Substitutions in a minibinder against a Clostridium sardiniense EutP/PduV family protein

The binder covered a surface formed by a helix of the target and a neighbouring glycine-containing stretch that runs through a short helical turn into a loop. This patch of the EutP/PduV family microcompartment system protein mixes hydrophobic side chains with lysines and exposed backbone. The binder was a 91-residue helical protein. All structures and binding outcomes here were computed, and none was measured.

Target sequence: MRKKRIMVVGPSRSGKTTIVNYLNDYNGPLKRTADVIYGENTMDIPSSYMENAWMYKHIIALAQDAKKIVFVLDSKNPKEVIGDGFSKLFNIEVIGVINKADSNYENIDKCKQSLKRIGIVEPYFLIRENSEVDIKKLKEYLLK

Starting binder sequence: QEEEEEEEEEEEEEEEEEYLQEIFDEFEELNQLIRALEENENHQSLAREIRRNKVKVALESENLKEMVEKAEKLLKKYQKKAKKAMEEEEQ

The predicted pose of the binder on its target:
Amino acid sequence: MRKKRIMVVGPSRSGKTTIVNYLNDYNGPLKRTADVIYGENTMDIPSSYMENAWMYKHIIALAQDAKKIVFVLDSKNPKEVIGDGFSKLFNIEVIGVINKADSNYENIDKCKQSLKRIGIVEPYFLIRENSEVDIKKLKEYLLK
Amino acid sequence: QEEEEEEEEEEEEEEEEEYLQEIFDEFEELNQLIRALEENENHQSLAREIRRNKVKVALESENLKEMVEKAEKLLKKYQKKAKKAMEEEEQ
């Protein structure tokens, strides 16, 4: 019985490295296998895997070892996400995280609409910069 | 000539998007079937079988169209097997 990890996905510059480090308590070695970076509690999927639908098959295969999937968006740099309905590929829970959620309301709302198009249901986790409270809530939910 | 190439490129992109959406729909139904089976300890083996074959379809397909075709066949197969397994439990 292998320990299952939290799969972290998102477009480039979503700030998912910060989320990844926090979920691993900034501890322990990171191991790179191909382009995927493994920590104690996470598998960090390269954002390039989201750029081409053909790459989704690799995410599907990797998800077999995932406990949950965290999809990270950056409210300060909202990007159009390809693949409306992407969450339909997975039989495990997909959680939406909106990073840097101190930006204006319109950008946060754009991120919520993107998560909805991806098929990720509420509640979404809004993570303000440097907020230990927001991160703790996310971590407690993911490790439950 | 340039217009025709742009129109062909747009048409190919629309076809790929349609196949991708079909894949999403087929995989969503497979995932719903897996979740339904996982509610009962007696069906865990079938649920695991569907999971393995879903991944196999994704990895072994050579293009999106083939993935749609294989996913459709897989869904039909396991809808029948799951229905049969659930009916046997009720008896």

Each design was built on the best design so far and compared with it. Residues belong to the binder unless assigned to the target.

Design 1. M67Y replaced a methionine in the third helix that lay against target Trp54. Carrying it, the binder was predicted to be much weaker than the starting design. It could not be placed reliably on the target, so the tyrosine's contacts were unknown. A rigid ring with a polar tip may have fitted poorly where methionine could flex.

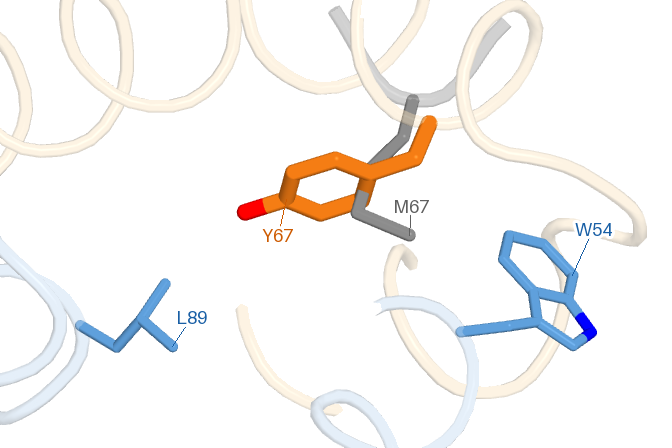
M67Y overlaid on the earlier pose near target Trp54 and Leu89, with the old side chain gray, the new one orange and target residues blue. Dashes in these pictures mark polar contacts in a single prediction; a bond that most other predictions lack is treated as absent in the text.

Design 2. F24I and M67W came together. Phe24, in the first helix, had spread across target Tyr56, Gly83 through Phe86, Lys88 and Leu89, while Met67 touched target Trp54. For predicted binding, the pair was beneficial, and it was carried forward. Ile24 made a smaller footprint, on target Gly85 and Leu89, and Trp67 lay against target Lys57 and Ile60, whose aliphatic carbons suit a broad indole ring. Arg51 reached target Asn91, and Ser61 gained a backbone hydrogen bond to target Lys57. The salt bridge from Asp25 to target Lys88 was lost, as were hydrogen bonds from Gln21 and Asn31 to the backbone of target Asp84 and Leu89, respectively. This comparison could not divide the credit between the substitutions.

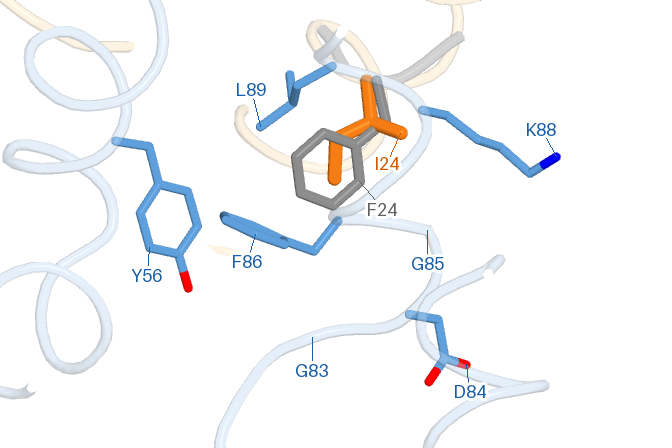
F24I beside target Tyr56, Gly83 through Phe86, Lys88 and Leu89.

Design 3. R51Q and A58M changed the second helix, where Arg51 rested on target Asn91 and Ala58 on target Lys57. This binder was predicted to fall far short of the best design so far, and its position on the target was uncertain. Methionine may have crowded a close approach between helices, or glutamine may have lacked arginine's reach.

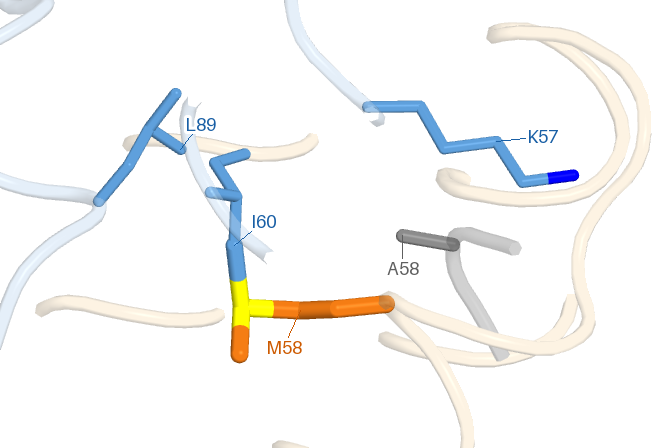
A58M with target Lys57, Ile60 and Leu89.

Design 4. K54M removed a lysine that hydrogen-bonded to the backbone of target Leu89, and N63Y enlarged a loop residue that only grazed target Trp54. With both, the binder was probably much weaker. No dependable complex emerged. Methionine cannot donate lysine's hydrogen bond, but the new ring in the loop could equally have been responsible.

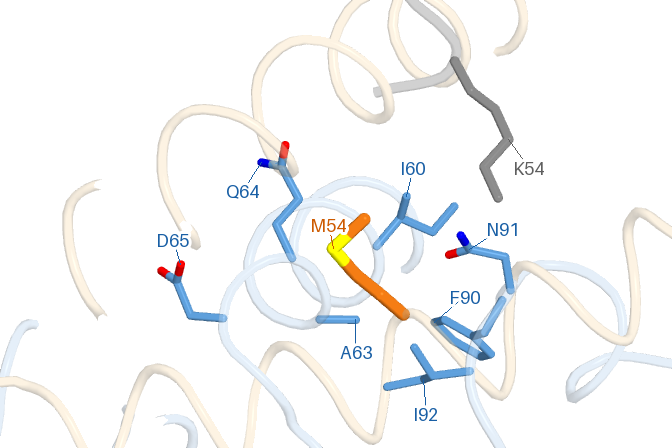
K54M overlaid on the earlier pose, among target Ile60, Gln64, Phe90 and Asn91.

Design 5. E28P replaced a first-helix glutamate that lay along target Lys88 and formed a salt bridge with it, while L64M changed a third-helix leucine touching target Trp54. The pair was very harmful to predicted binding and left the binding mode unresolved. Proline was the likelier cause, since it lacks the amide hydrogen needed in the middle of a helix.

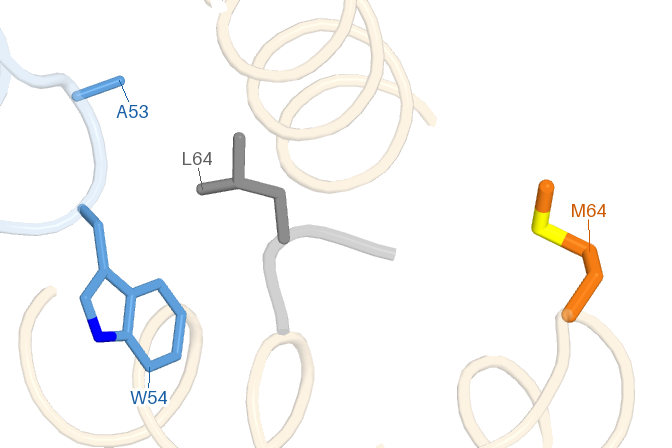
L64M overlaid on the earlier pose, beside target Ala53 and Trp54.

Design 6. K54R and A58K altered the lysine bonded to the backbone of target Leu89 and the alanine against target Lys57. In the prediction, this binder badly underperformed the best design so far and found no trustworthy placement. Lys58 would have put bulk and positive charge beside a target lysine, a plausible penalty, although Arg54 was not tested separately.

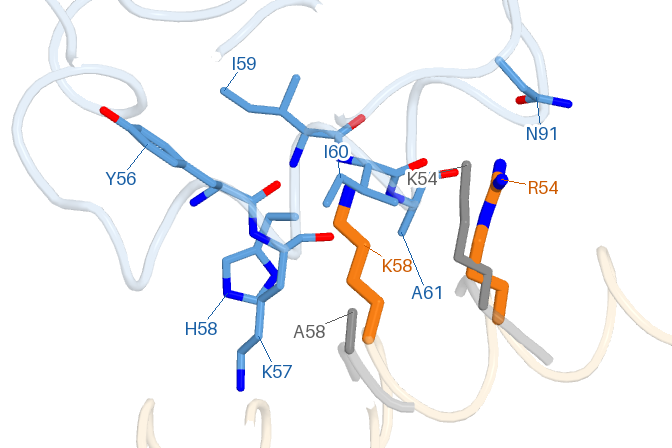
A58K and K54R overlaid on the earlier pose, near target Tyr56 through Ala61 and Asn91.

Design 7. S61A removed a hydroxyl from the loop between the second and third helices, where Ser61 made a backbone hydrogen bond to target Lys57. Carrying it, the binder was probably far weaker, and it could not be docked with confidence. The contacts did not explain this, because alanine retains the same backbone groups.

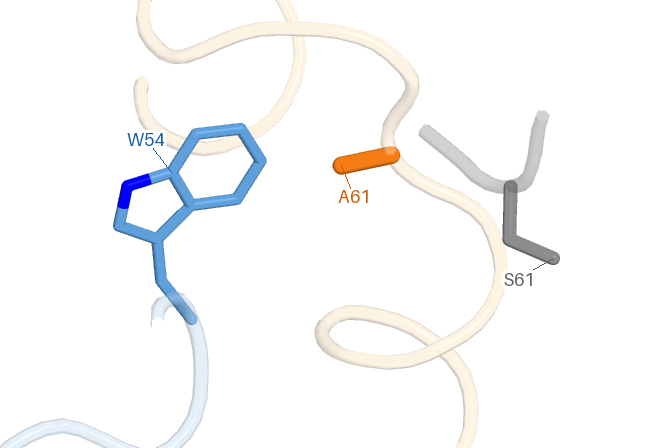
S61A with target Trp54.

Design 8. F27Y added a hydroxyl to the first-helix phenylalanine nestled against target Ile60 and Leu89, and S61A again changed the serine bonded to target Lys57. The combination did great harm to modelled binding and gave no reliable complex. Burying a hydroxyl between aliphatic side chains can be costly, but S61A alone had already produced such a loss, so the tyrosine could not be judged.

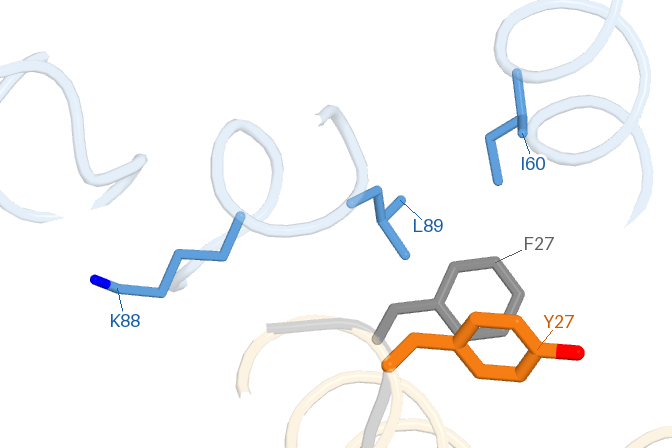
F27Y overlaid on the earlier pose, with target Ile60, Lys88 and Leu89.

Design 9. E62D shortened a loop glutamate that only brushed target Trp54. This binder was expected to perform far below the best design so far, and its orientation was undetermined. So faint a contact offered no explanation, although aspartate might have altered the loop's preferred shape.

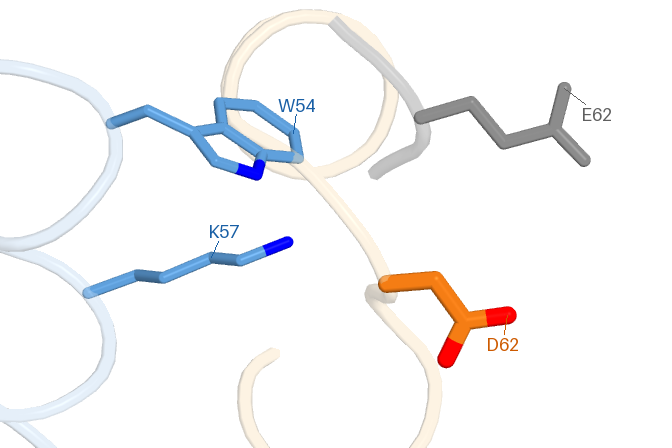
E62D overlaid on the earlier pose, near target Trp54 and Lys57.

Design 10. F27W enlarged the ring against target Ile60 and Leu89, and E62M removed the charge at the fringe of target Trp54. With these, the binder was probably much weaker, and no credible arrangement was found. The indole may have been too large for the site, though the loop substitution could also have been responsible.

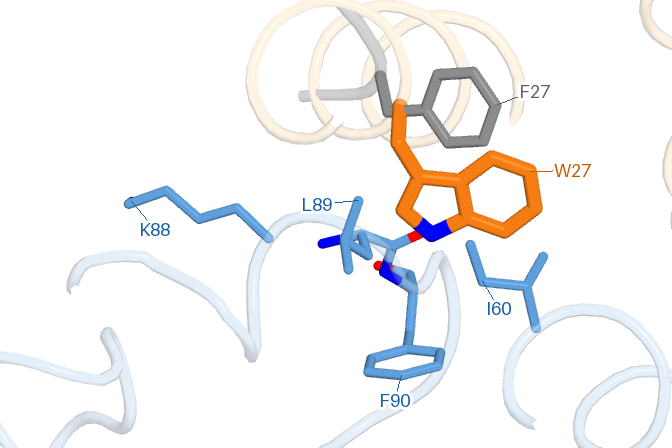
F27W overlaid on the earlier pose, with target Ile60, Lys88, Leu89 and Phe90.

Design 11. E28A trimmed the glutamate that lay along target Lys88 and paired with its charge. For predicted binding, it was beneficial, and this became the best design so far. Ala28 still touched target Lys88, without the salt bridge. Leu20 now reached target Ile82, Ile24 reached target Gly83, and Gln21 regained its hydrogen bond to the backbone of target Asp84. The bonds from Lys54 to target Leu89 and from Ser61 to target Lys57 disappeared. Alanine is small and favors helix, so it may have seated the first helix more snugly, outweighing an exposed ion pair.

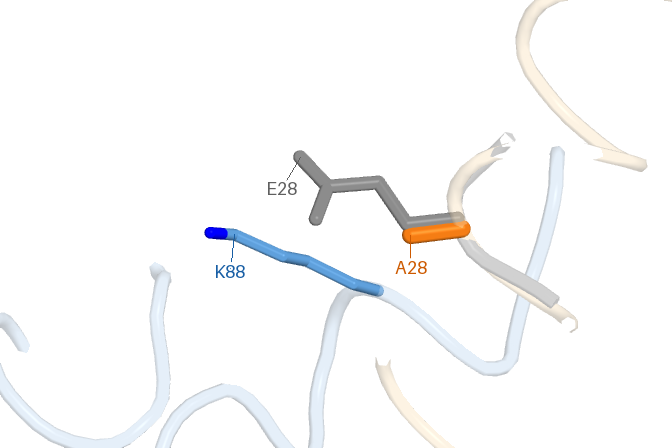
E28A beside target Lys88.

Design 12. I24F and A28E restored the starting residues where isoleucine touched target Gly83, Gly85 and Leu89 and alanine touched target Lys88. This binder was predicted to trail the best design so far by a wide margin and had no dependable placement. It differed from design 2 only at position 24, which suggested that isoleucine was the better partner for Trp67 and that the tryptophan alone did not account for that earlier gain.

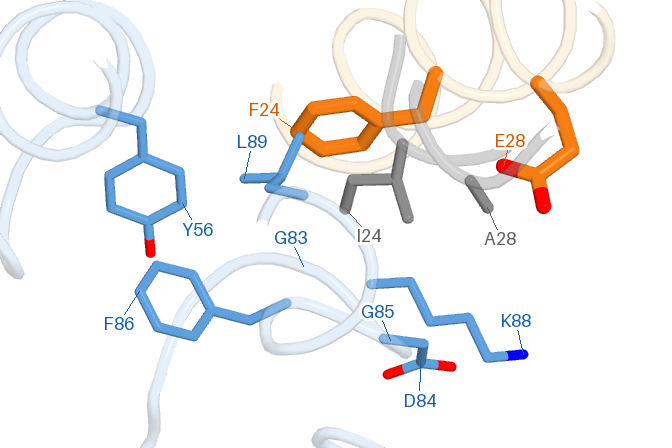
I24F and A28E overlaid on the earlier pose, with target Tyr56, Gly83 through Phe86, Lys88 and Leu89.

Design 13. S61T added a methyl group to the loop serine, by now only lightly touching target Trp54 and Lys57. Carrying it, the binder was probably much weaker. Thr61 kept the same faint contacts, and Lys54 regained its bond to target Leu89. However, Leu20 left target Ile82 and Gln21 lost its bond to target Asp84. A branched residue in the loop may have shifted the binder enough to loosen the first helix.

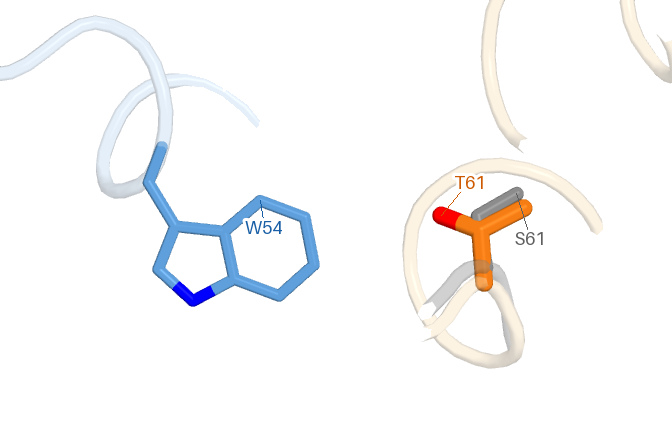
S61T with target Trp54.

Design 14. L59D put a carboxylate in place of the second-helix leucine resting on target Ala61. It was strongly detrimental to predicted binding. Asp59 and Ser61 both made backbone hydrogen bonds to target Lys57, but the contact with target Ala61 was gone and Leu20 lost target Ile82. The new bonds apparently could not make up for uncovering a nonpolar patch.

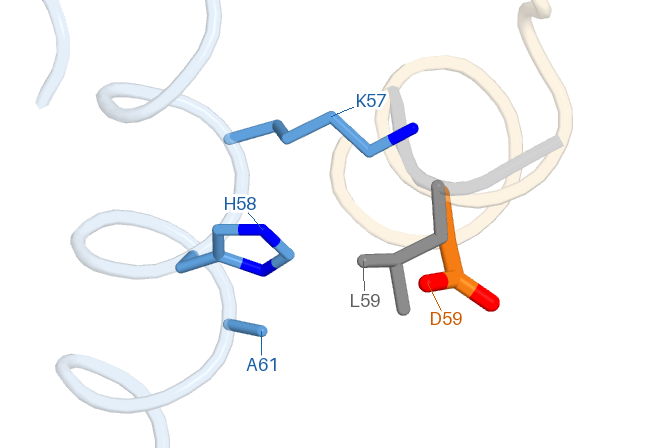
L59D with target Lys57, His58 and Ala61.

Design 15. A58P and L59A changed adjacent residues that met target Lys57 and Ala61, respectively. This binder was computed to lag far behind the best design so far. Neither new residue held a lasting contact with the target. Proline may have distorted the second helix, while alanine lacked leucine's reach, and either could have undone this part of the interface.

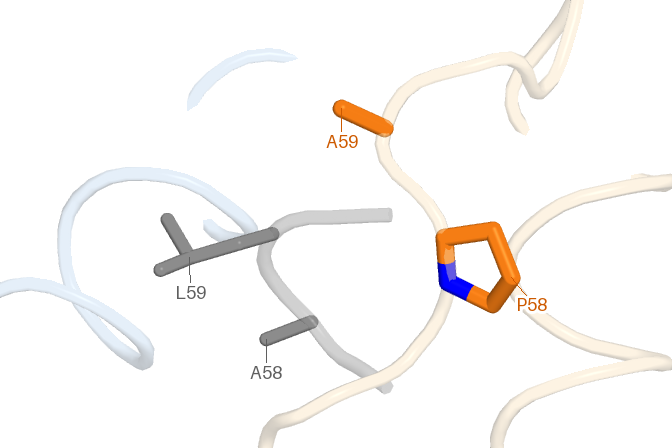
L59A and A58P, with the old binder overlaid on the new pose and no target residue near enough to draw.

Design 16. E26I replaced a first-helix glutamate with no persistent target contact, and L64M changed the leucine against target Trp54. With both, the binder was probably stronger, and they were carried forward. Met64 touched target Ala53 as well as Trp54, Glu17 reached target Ile82, and Ala58 lost its contact with target Lys57. Ile26 stayed clear of the target. Flexible methionine may have followed the surface better, which would fit proline being the problem in design 5, but an indirect benefit from Ile26 could not be excluded.

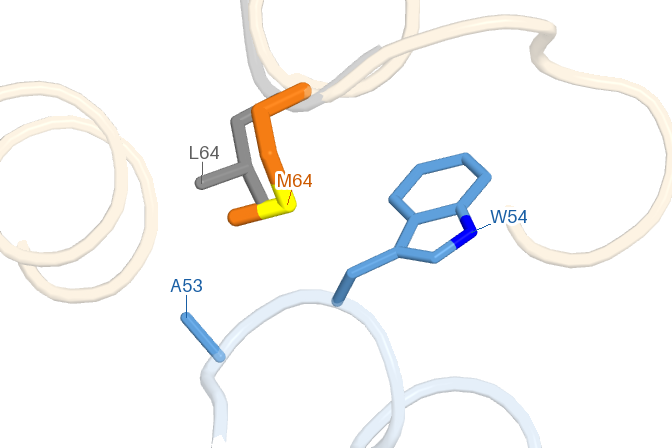
L64M beside target Ala53 and Trp54.

Design 17. I24F changed the isoleucine on target Gly83, Gly85 and Leu89, and L59N changed the leucine on target Ala61. Together they were very harmful to predicted binding. Phe24 recovered its broad original footprint and Asp25 again paired with target Lys88, but Asn59 only skimmed target Lys57 and Ala61. Glu17 lost target Ile82, Met64 lost target Ala53, and Asn31 lost its bond to the backbone of target Leu89. The ring may have propped the binder away from these partners, though a polar residue at position 59 was also suspect after design 14.

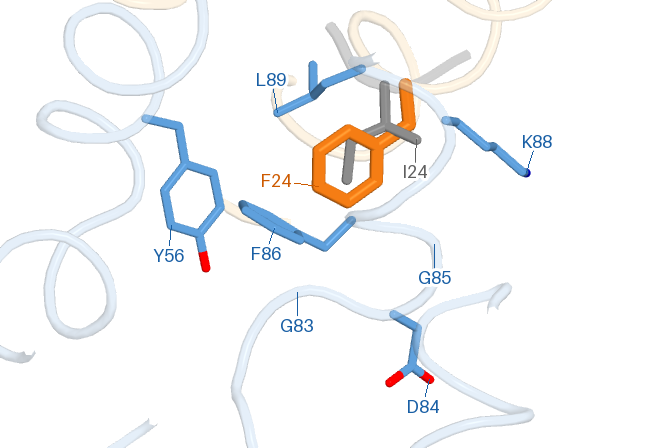
I24F with target Tyr56, Gly83 through Phe86, Lys88 and Leu89.

Design 18. N31Y replaced a first-helix asparagine that hydrogen-bonded to the backbone of target Lys88 and Leu89 and leaned on target Asn91. Alongside it, E62L changed the loop glutamate at the edge of target Trp54. This binder was predicted to underperform the best design so far severely, and its position was unresolved. Tyrosine probably could not reproduce the compact amide's bonds, although every design that changed Glu62 had fared as badly.

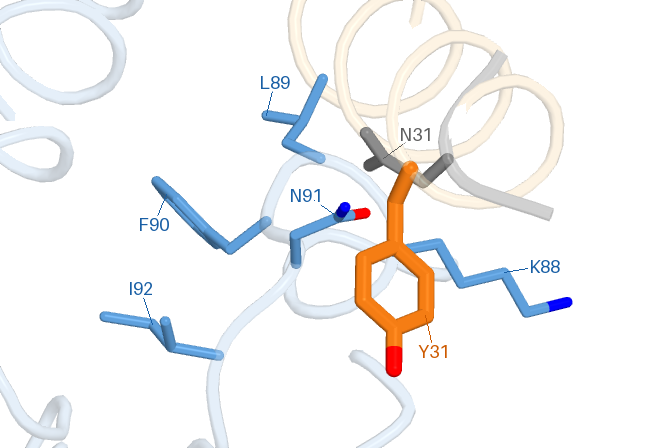
N31Y overlaid on the earlier pose, near target Lys88 through Ile92.

Design 19. S61A changed the loop serine that now made only glancing contact with target Trp54 and Lys57. Carrying it, the binder probably bound about as well as the best design so far, and serine was retained. Ala61 made a backbone hydrogen bond to target Lys57. The contrast with design 7 suggested that the hydroxyl was dispensable once the interface had improved elsewhere.

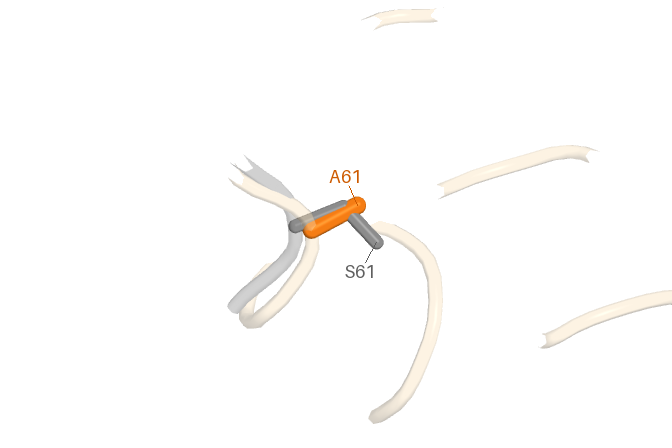
S61A, with no target residue near enough to draw.

The best design overall was design 16, carrying F24I, E26I, E28A, L64M and M67W. It was predicted to bind far better than the starting design, and its interface was modelled with confidence.

Final binder sequence: QEEEEEEEEEEEEEEEEEYLQEIIDIFAELNQLIRALEENENHQSLAREIRRNKVKVALESENMKEWVEKAEKLLKKYQKKAKKAMEEEEQ

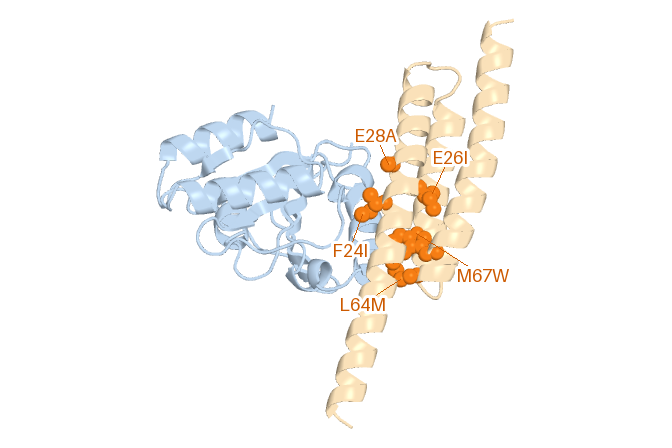
The final complex, with the target pale blue, the binder pale orange and the side chains that differ from the start as orange spheres.

Along the target's glycine-containing stretch, the predictions favored a compact hydrophobic residue at binder position 24 and alanine at 28, even at the cost of salt bridges to target Lys88. Leu20 covered target Ala53, Tyr56 and Ile82, and Phe27 covered target Ile60 and Leu89. The amides of Gln21 and Asn31 supplied hydrogen bonds to the target's backbone, with Arg51 against target Asn91.

Along the target helix, the predictions favored nonpolar coverage: Val55 and Leu59 on target Ala61, Met64 on target Ala53 and Trp54, and Trp67 on target Lys57 and Ile60. They disfavored aspartate at binder position 59, threonine at 61, aspartate at 62 and, in the starting design, tyrosine at 67. On weaker evidence from paired substitutions, they also argued against proline within the helices and larger side chains at binder positions 27, 31 and 58.